# Fitting two helices to a winged helix-turn-helix regulator

How do you cover a greasy protein surface without mistreating the polar groups around it? This site, on a winged helix-turn-helix transcriptional regulator from Chitinimonas koreensis, is mostly helical and rich in leucine, with acidic side chains mixed in. Burying hydrocarbon pays, but stripping water from a charge costs energy.

Target sequence: MPSTTPPAPPPAARPPIYDEDCAERRIVMLLNAKWAPLLLCALRAGTLRASQLQRCLPGISKTMLTQRLRELERDGLLTRASVPGTPPQVECTLTPLGRTVAEPLAQLCDWAARHGDELDEIECNRLTAGAAGKQS

The binder is a 73-residue miniprotein that meets the site with two helices.

Starting sequence: SLSAVLRRFIRDVERAFARFWEKVLEIVREHGGSPEAIRLVEREVDRFVRRLERILQRFLRDLREAREEEAAN

This is the structural model for those sequences.
């Protein structure tokens, strides 16, 4: 009975853009977590081509993006598949394990988005402390 | 002080995240992407989320207290 009414296909979600000013990117970078958490969070939107992922993360180099995607695939968190095209591209999709790992990362990003003033204060404090004492 | 509260927060979250990430990689190395790996990672997610909630709530309380102390002086 329930199997005769499958859920609607997932809505086409627009992938996020994590520019350097957005809270999500700022908290991830403050933790010295490289690009991987943001890539996993972006892929929650669905299957994305590598070019789409690069646009999600302005400033990431193609070399760094490729390396991080290979690492995440090796770790079983996403799959990569070749897509015919001009030029040919790789599509990336979260595995079930990758979706599980992405959940708490998304919660941290959501917290950051609600607490931008606190992020500003943290970043200001680090810049002030760096200028005053870290230069030795 | 305010500065100490801010630094402690980042250190605590960074440590919690690193522990979580290391556990995920350990599970993947031992179990791959199997259903058992998913169950084990779900437990690590729960532990990480609970730890984060404690860190975040303490941060907001300590920050409020530090701001009130500076405003009073």
């Amino acid at each position: 009975m329930p199997s005769t009414t499958p859920p609607a296909p997932p809505p086409a979600a627009r992938p996020p853009i994590y520019d350097e000013d957005c809270a999500e990117r700022r908290i991830v970078m403050l933790l010295n977590a490289k690009w991987a958490p943001l890539l996993l969070c972006a892929l929650r939107a669905g299957t994305l081509r590598a070019s789409q992922l690069q646009r999600c993360l302005p400033g990431i180099s193609k070399t760094m993006l490729t390396q991080r995607l290979r690492e995440l695939e090796r770790d079983g968190l996403l799959t990569r598949a070749s897509v015919p095209g001009t030029p040919p591209q790789v599509e990336c999709t979260l595995t079930p394990l990758g979706r599980t790992v992405a959940e708490p990362l998304a919660q941290l990003c959501d917290w950051a988005a609600r607490h931008g003033d606190e992020l500003d204060e943290i970043e200001c404090n680090r810049l002030t402390a760096g200028a005053a004492g870290k230069q030795s | 002080s305010l500065s100490a509260v801010l630094r402690r927060f980042i250190r605590d979250v960074e440590r919690a995240f690193a522990r979580f990430w290391e556990k995920v990689l350990e599970i993947v190395r031992e179990h791959g992407g199997s259903p058992e790996a998913i169950r084990l990672v779900e437990r690590e997610v729960d532990r990480f989320v609970r730890r984060l909630e404690r860190i975040l709530q303490r941060f907001l309380r300590d920050l409020r207290e530090a701001r009130e102390e500076e405003a009073a002086n």

Every structure and outcome here is computed, and none is measured. Each trial makes substitutions in the incumbent, the best design so far.

## Trial 1

E14M, F17M and L56A come together. On helix 1, E14 touches target L31 and hydrogen-bonds to N32, while F17 rests against target A33, P37 and L105. On helix 2, L56 meets target W111.

By the model, the variant is far less likely to bind. It cannot be placed reliably on the target, so the cause is unclear, though losing F17's ring is one candidate.

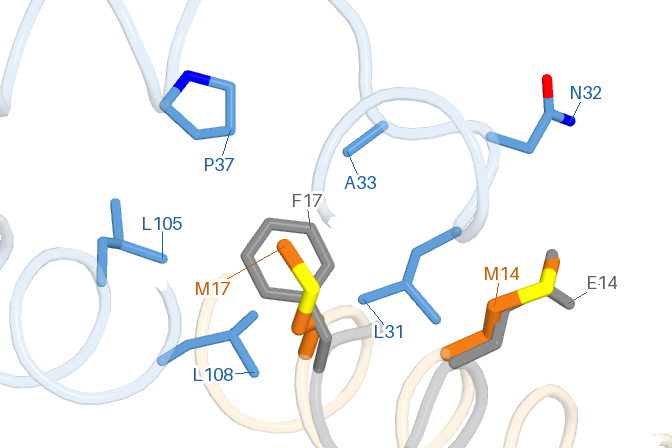
F17M and E14M near target L31, N32, P37 and L105, with old side chains gray, new ones orange and target residues blue. Dashes in these pictures mark polar contacts in a single prediction; the text counts only contacts that most of the models share.

## Trial 2

V41H replaces a valine lying against target L97 and T100, and L60H a leucine that grazes target W111, H115 and E118.

Predicted binding becomes far less likely, again with no dependable placement. A larger, polar histidine may fit poorly in the valine's space, but neither substitution is tested alone.

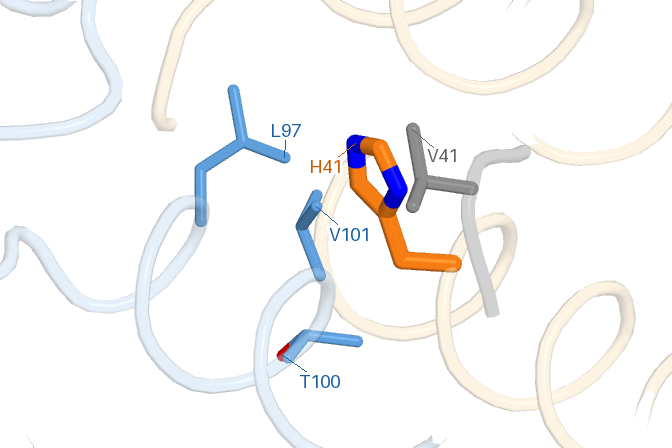
V41H beside target L97, T100 and V101.

## Trial 3

L6S shortens a helix 1 leucine that contacts target E121, I122 and N125.

The model rates this less likely to bind. Serine keeps target I122 and hydrogen-bonds to N125, but binder S3 loses its own bond to that asparagine. Trading hydrogen bonds probably leaves the lost hydrophobic surface uncompensated.

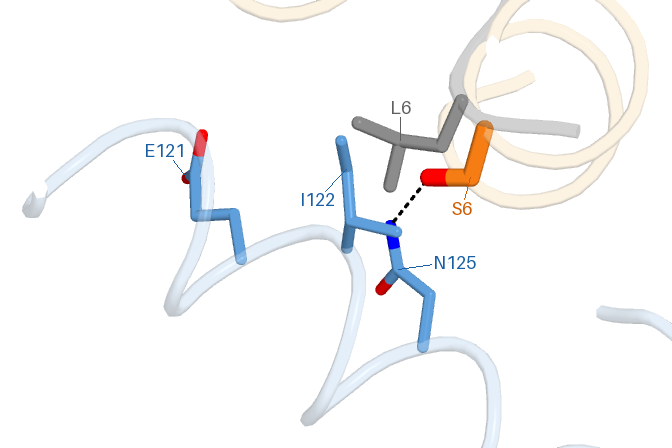
L6S with target E121, I122 and N125.

## Trial 4

E14Q removes the charge from the glutamate that touches target L31 and bonds to N32.

This design is more likely to bind, by the model, and becomes the incumbent. Glutamine stays against target L31 and now hydrogen-bonds to the backbone of L30. Its amide can donate to a carbonyl, as a carboxylate cannot, which plausibly explains the gain.

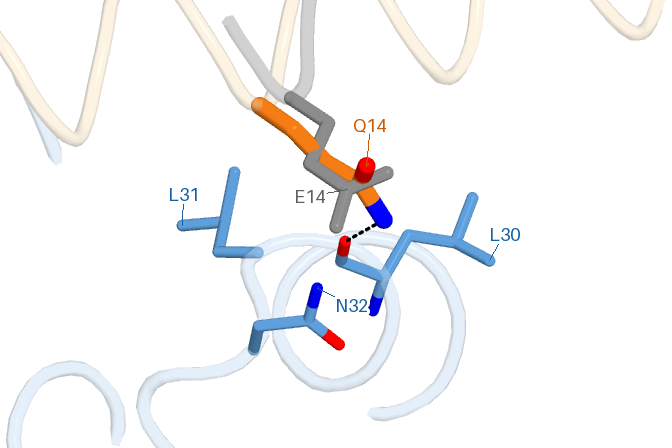
E14Q next to target L30, L31 and N32.

## Trial 5

L2P alters the start of helix 1, where leucine only brushes target E121 and N125.

Binding is less likely in the prediction. Proline skims target N125, and farther away binder W21 loses target L72 and V101. Proline may shift how the helix sits, since the local contacts explain little.

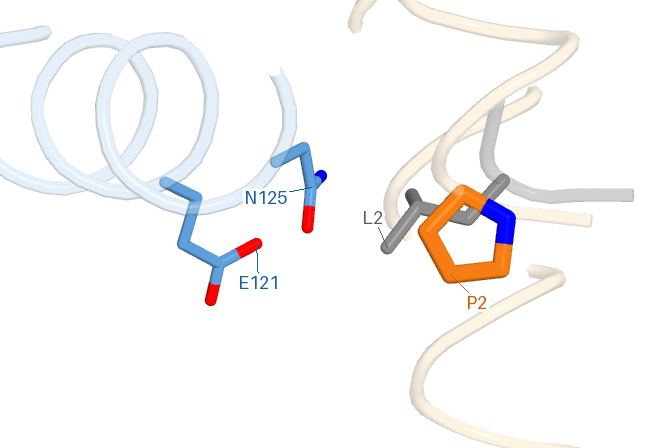
L2P near target E121 and N125.

## Trial 6

V28I, V41I and L56F each add bulk. V28 touches target D75, V41 meets target L97 and T100, and L56 lies on target L108 and W111.

The model finds the combination far less likely to bind. I28 adds target L97, I41 loses target T100, and F56 keeps the leucine's partners. Crowding by the isoleucines around target L97 is a possible cause.

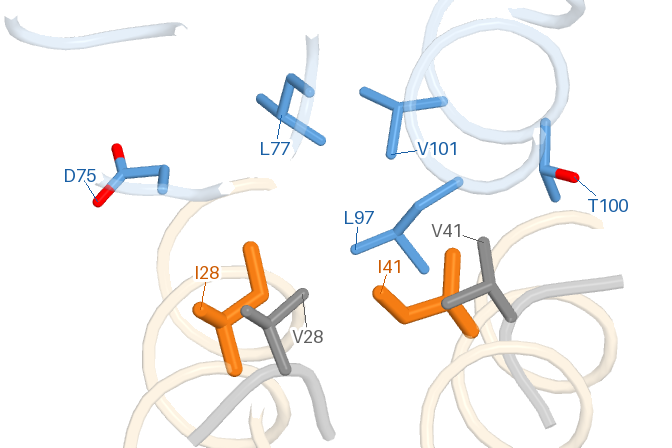
V41I and V28I around target D75, L97 and T100.

## Trial 7

L6S is combined with G33T and V45G. L6 contacts target I122 and N125, G33 in the binder's loop has no steady partner, and V45 on helix 2 rests on target T100 and P104.

The result is predicted to be more likely to bind, and all three carry forward. T33 reaches target G76 and L97, G45 nearly lets go of target P104, and S6 bonds to target N125. Binder I38, V41 and L52 gain target P96, V101 and L108, respectively. Since L6S alone was unfavorable, the benefit probably comes from the loop contact, from helix 2 settling closer, or both.

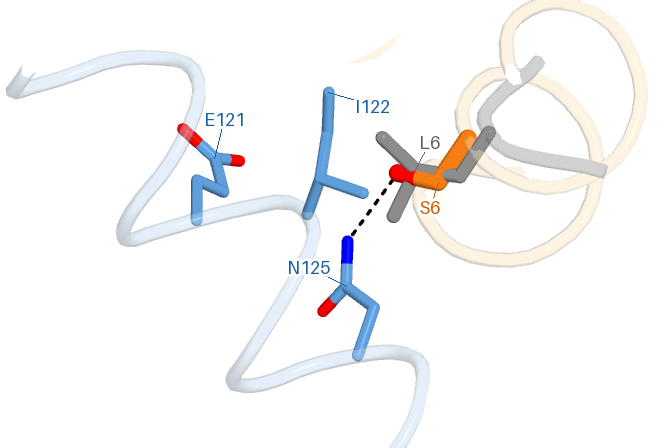
L6S beside target E121, I122 and N125.

## Trial 8

P35E changes a proline at the start of helix 2 that makes no lasting target contact.

By the model, binding is about as likely as before, so the incumbent stays. Glutamate finds no partner either, and presumably remains in water.

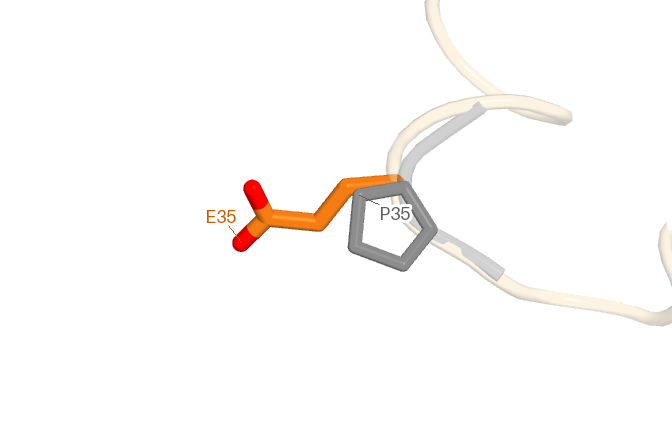
P35E, with no target residue close enough to draw.

## Trial 9

L2I, I38M and E42D are next. The backbone of L2 bonds to target N125, I38 sits on target P96 and L97, and E42 leans on target T100.

This variant is less likely to bind, according to the model. I2 touches target E121 instead, M38 keeps the same neighbors, and D42 scarcely reaches target T100. The missing bond, methionine's flexibility or aspartate's shorter reach could each contribute.

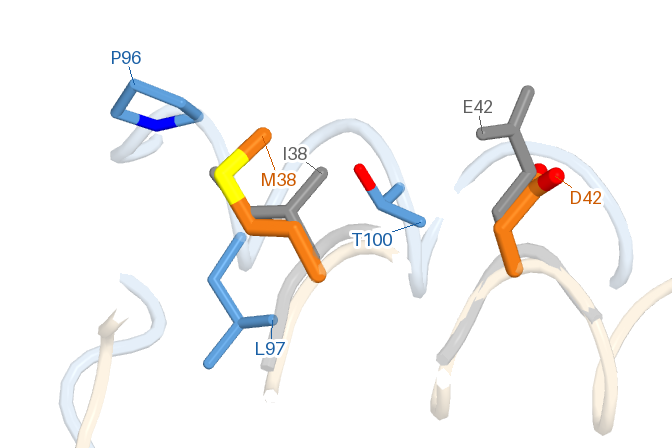
I38M and E42D with target P96, L97 and T100.

## Trial 10

V28A, L52R and R67K span both helices. V28 grazes target D75 and L97, L52 contacts target L108, and R67 forms a salt bridge with target E121.

The predicted chance of binding hardly moves, and none is kept. A28 remains peripheral, K67 preserves the bridge, and R52 lies along target L108 and W111. Arginine's hydrocarbon stem may stand in for leucine.

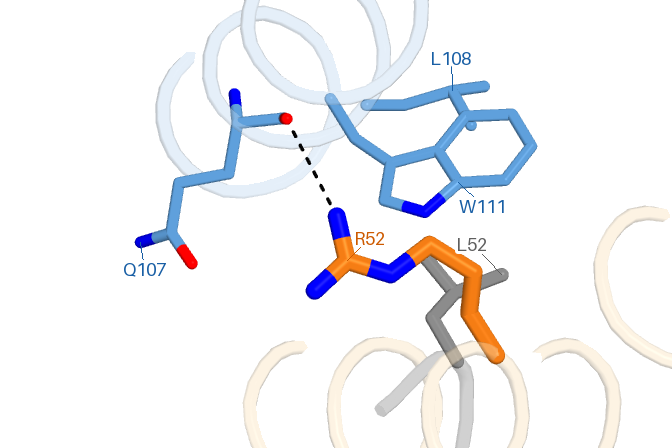
L52R near target Q107, L108 and W111.

## Trial 11

L56R and L60E put charges where leucines touch target W111 and E118, respectively.

The model considers this about equally likely to bind, leaving the incumbent in place. R56 still contacts target W111, while E60 sits near the like charge of target E118. Exposure to water may soften that repulsion, or the substitutions may offset each other.

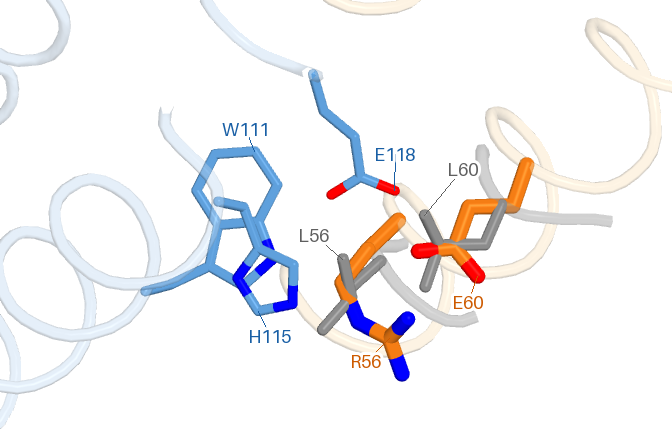
L60E and L56R beside target W111, H115 and E118.

## Trial 12

V13L enlarges a helix 1 valine touching target L31, and L56F a leucine touching target W111.

Binding becomes more likely by the model, making this the incumbent. L13 switches to target I27, F56 spans target L108 and W111, and binder L60 regains that tryptophan. The larger side chains seem to fill this hydrophobic patch better, though neither can claim sole credit. L56F also appeared in trial 6, which casts suspicion on its companions there.

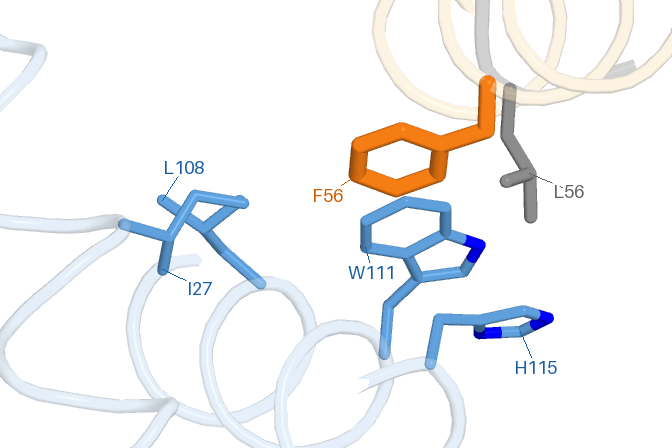
L56F among target I27, L108, W111 and H115.

## Trial 13

This trial combines L2I, F9Y and L60F. L2 brushes target E121, F9 nestles against target W111 and I122, and L60 contacts target W111, H115 and E118.

The design comes out less likely to bind in the model. Neither I2 nor Y9 holds a steady contact, and F60 loses target H115. Tyrosine's hydroxyl may be unwelcome in the nonpolar space that F9 occupies.

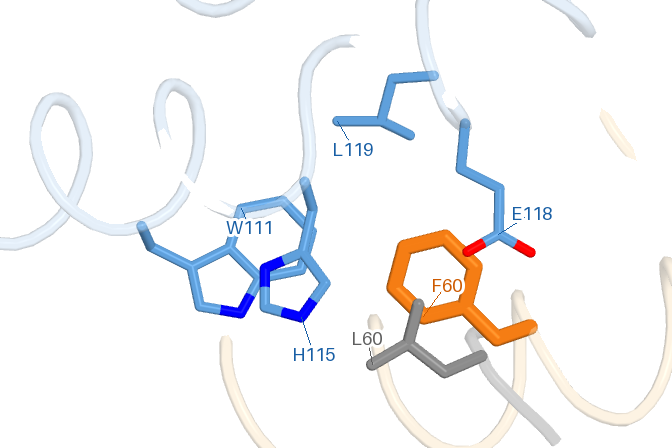
L60F with target W111, H115 and E118.

## Trial 14

F9L, F20R and F56M each remove an aromatic ring. F9 lies on target W111 and I122, F20 on target V101 and P104, and F56 on target L108 and W111.

By the model, binding is far less likely. L9 loses target W111, M56 loses target L108, and R20 makes only glancing contact. Thinner hydrophobic packing across the interface is the likely explanation.

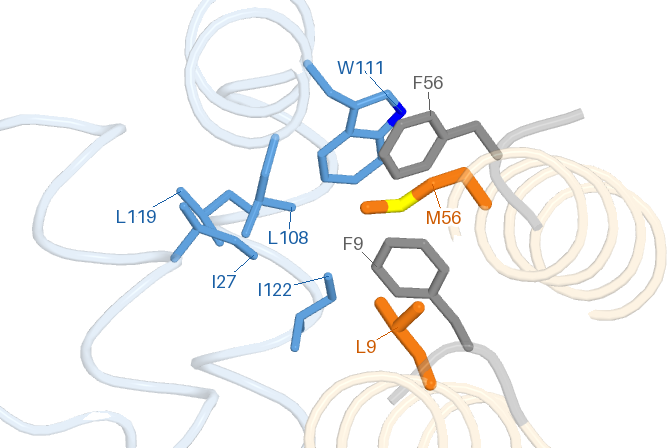
F9L and F56M near target L108, W111 and I122.

## Trial 15

W21E replaces the helix 1 tryptophan set against target L40, L72 and L77, while F56L restores leucine where the ring meets target L108 and W111.

The pair leaves the design less likely to bind, the model predicts. E21 has no stable partner, and L56 retains only target W111. A carboxylate probably suits that leucine cluster poorly, although reverting position 56 may also cost something.

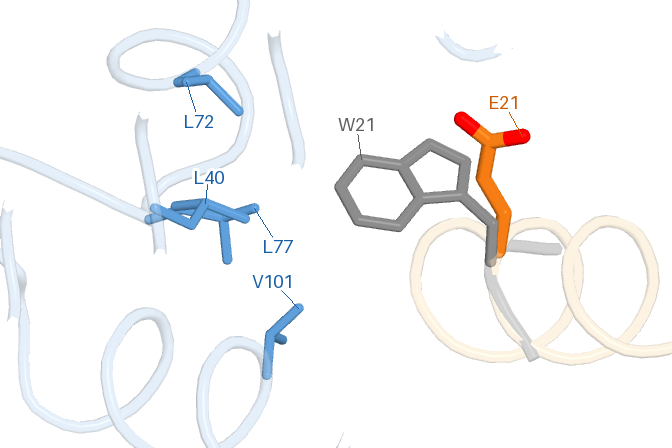
W21E with target L40, L72, L77 and V101.

## Trial 16

S6I changes a serine touching target I122, and F59V a ring lying across target W111, E118 and I122.

Modelled binding is about as likely as before, and the incumbent stands. I6 contacts target I122 and N125, whereas V59 only just reaches target I122. A gain at one position may balance a loss at the other.

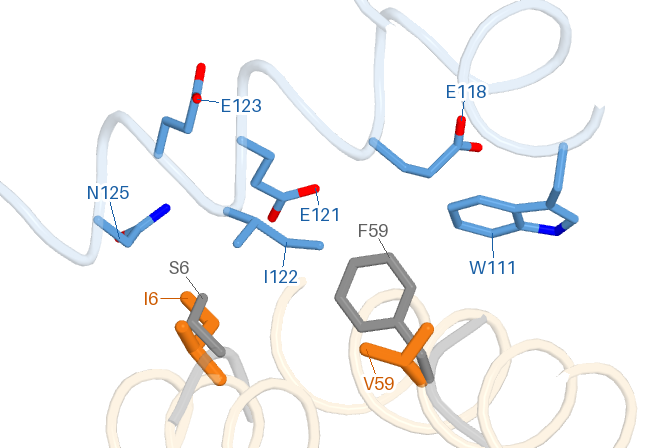
S6I and F59V around target W111, E118, I122 and N125.

## Trial 17

Q14E, I38V and G45Q are made together. Q14 bonds to the backbone of target L30 and touches L31, I38 rests on target P96 and L97, and G45 skims target P104.

The model judges this far less likely to bind. E14 loses the backbone bond, V38 keeps its neighbors, and Q45 meets target E103 and P104. Binder V41 and L52 lose target V101 and L108. Restoring the charge probably hurts, given trial 4, and bulk at position 45 may push helix 2 away.

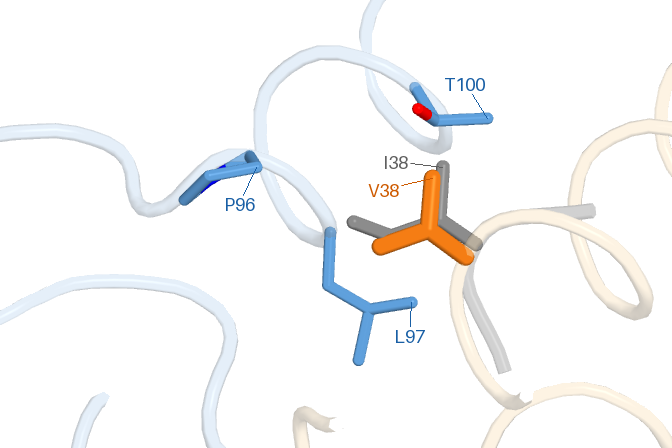
I38V beside target P96, L97 and T100.

## What this target wants

The best design is the incumbent from trial 12, carrying L6S, V13L, E14Q, G33T, V45G and L56F. By the model, it is far more likely to bind than the start.

Final sequence: SLSAVSRRFIRDLQRAFARFWEKVLEIVREHGTSPEAIRLVEREGDRFVRRLERIFQRFLRDLREAREEEAAN

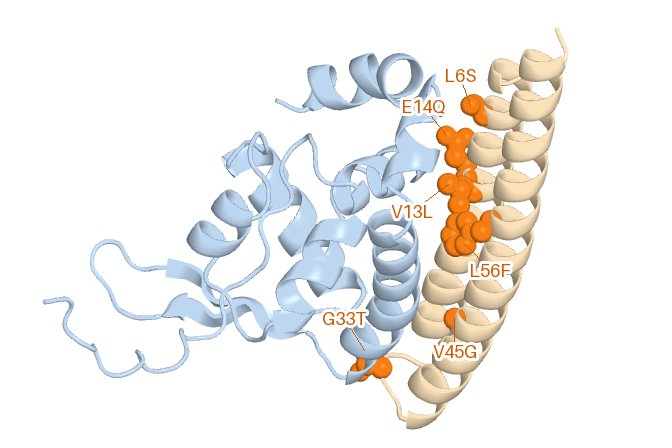
The final complex, with the target pale blue, the binder pale orange and side chains that differ from the start as orange spheres.

The predictions favor a long hydrophobic face rich in aromatic rings. On helix 1, F9 covers target W111 and I122, L13 reaches target I27, F17 meets target P37 and L105, F20 covers target V101 and P104, and W21 occupies the target's leucine cluster. On helix 2, I38 and V41 lie against target L97, and F56 spans target L108 and W111.

The clearest polar preference is glutamine over glutamate at binder position 14, beside the backbone of target L30. Threonine at binder position 33 and glycine at 45 are favored together, though their effects are not separated. Binder position 35 tolerates glutamate, and positions 52, 56 and 60 accept charges in the combinations tried, without benefit.

The predictions discourage proline at binder position 2. Less certainly, because the evidence comes from combined substitutions, they also argue against polar replacements at binder positions 9, 20 and 21, and against extra bulk at 41 and 45.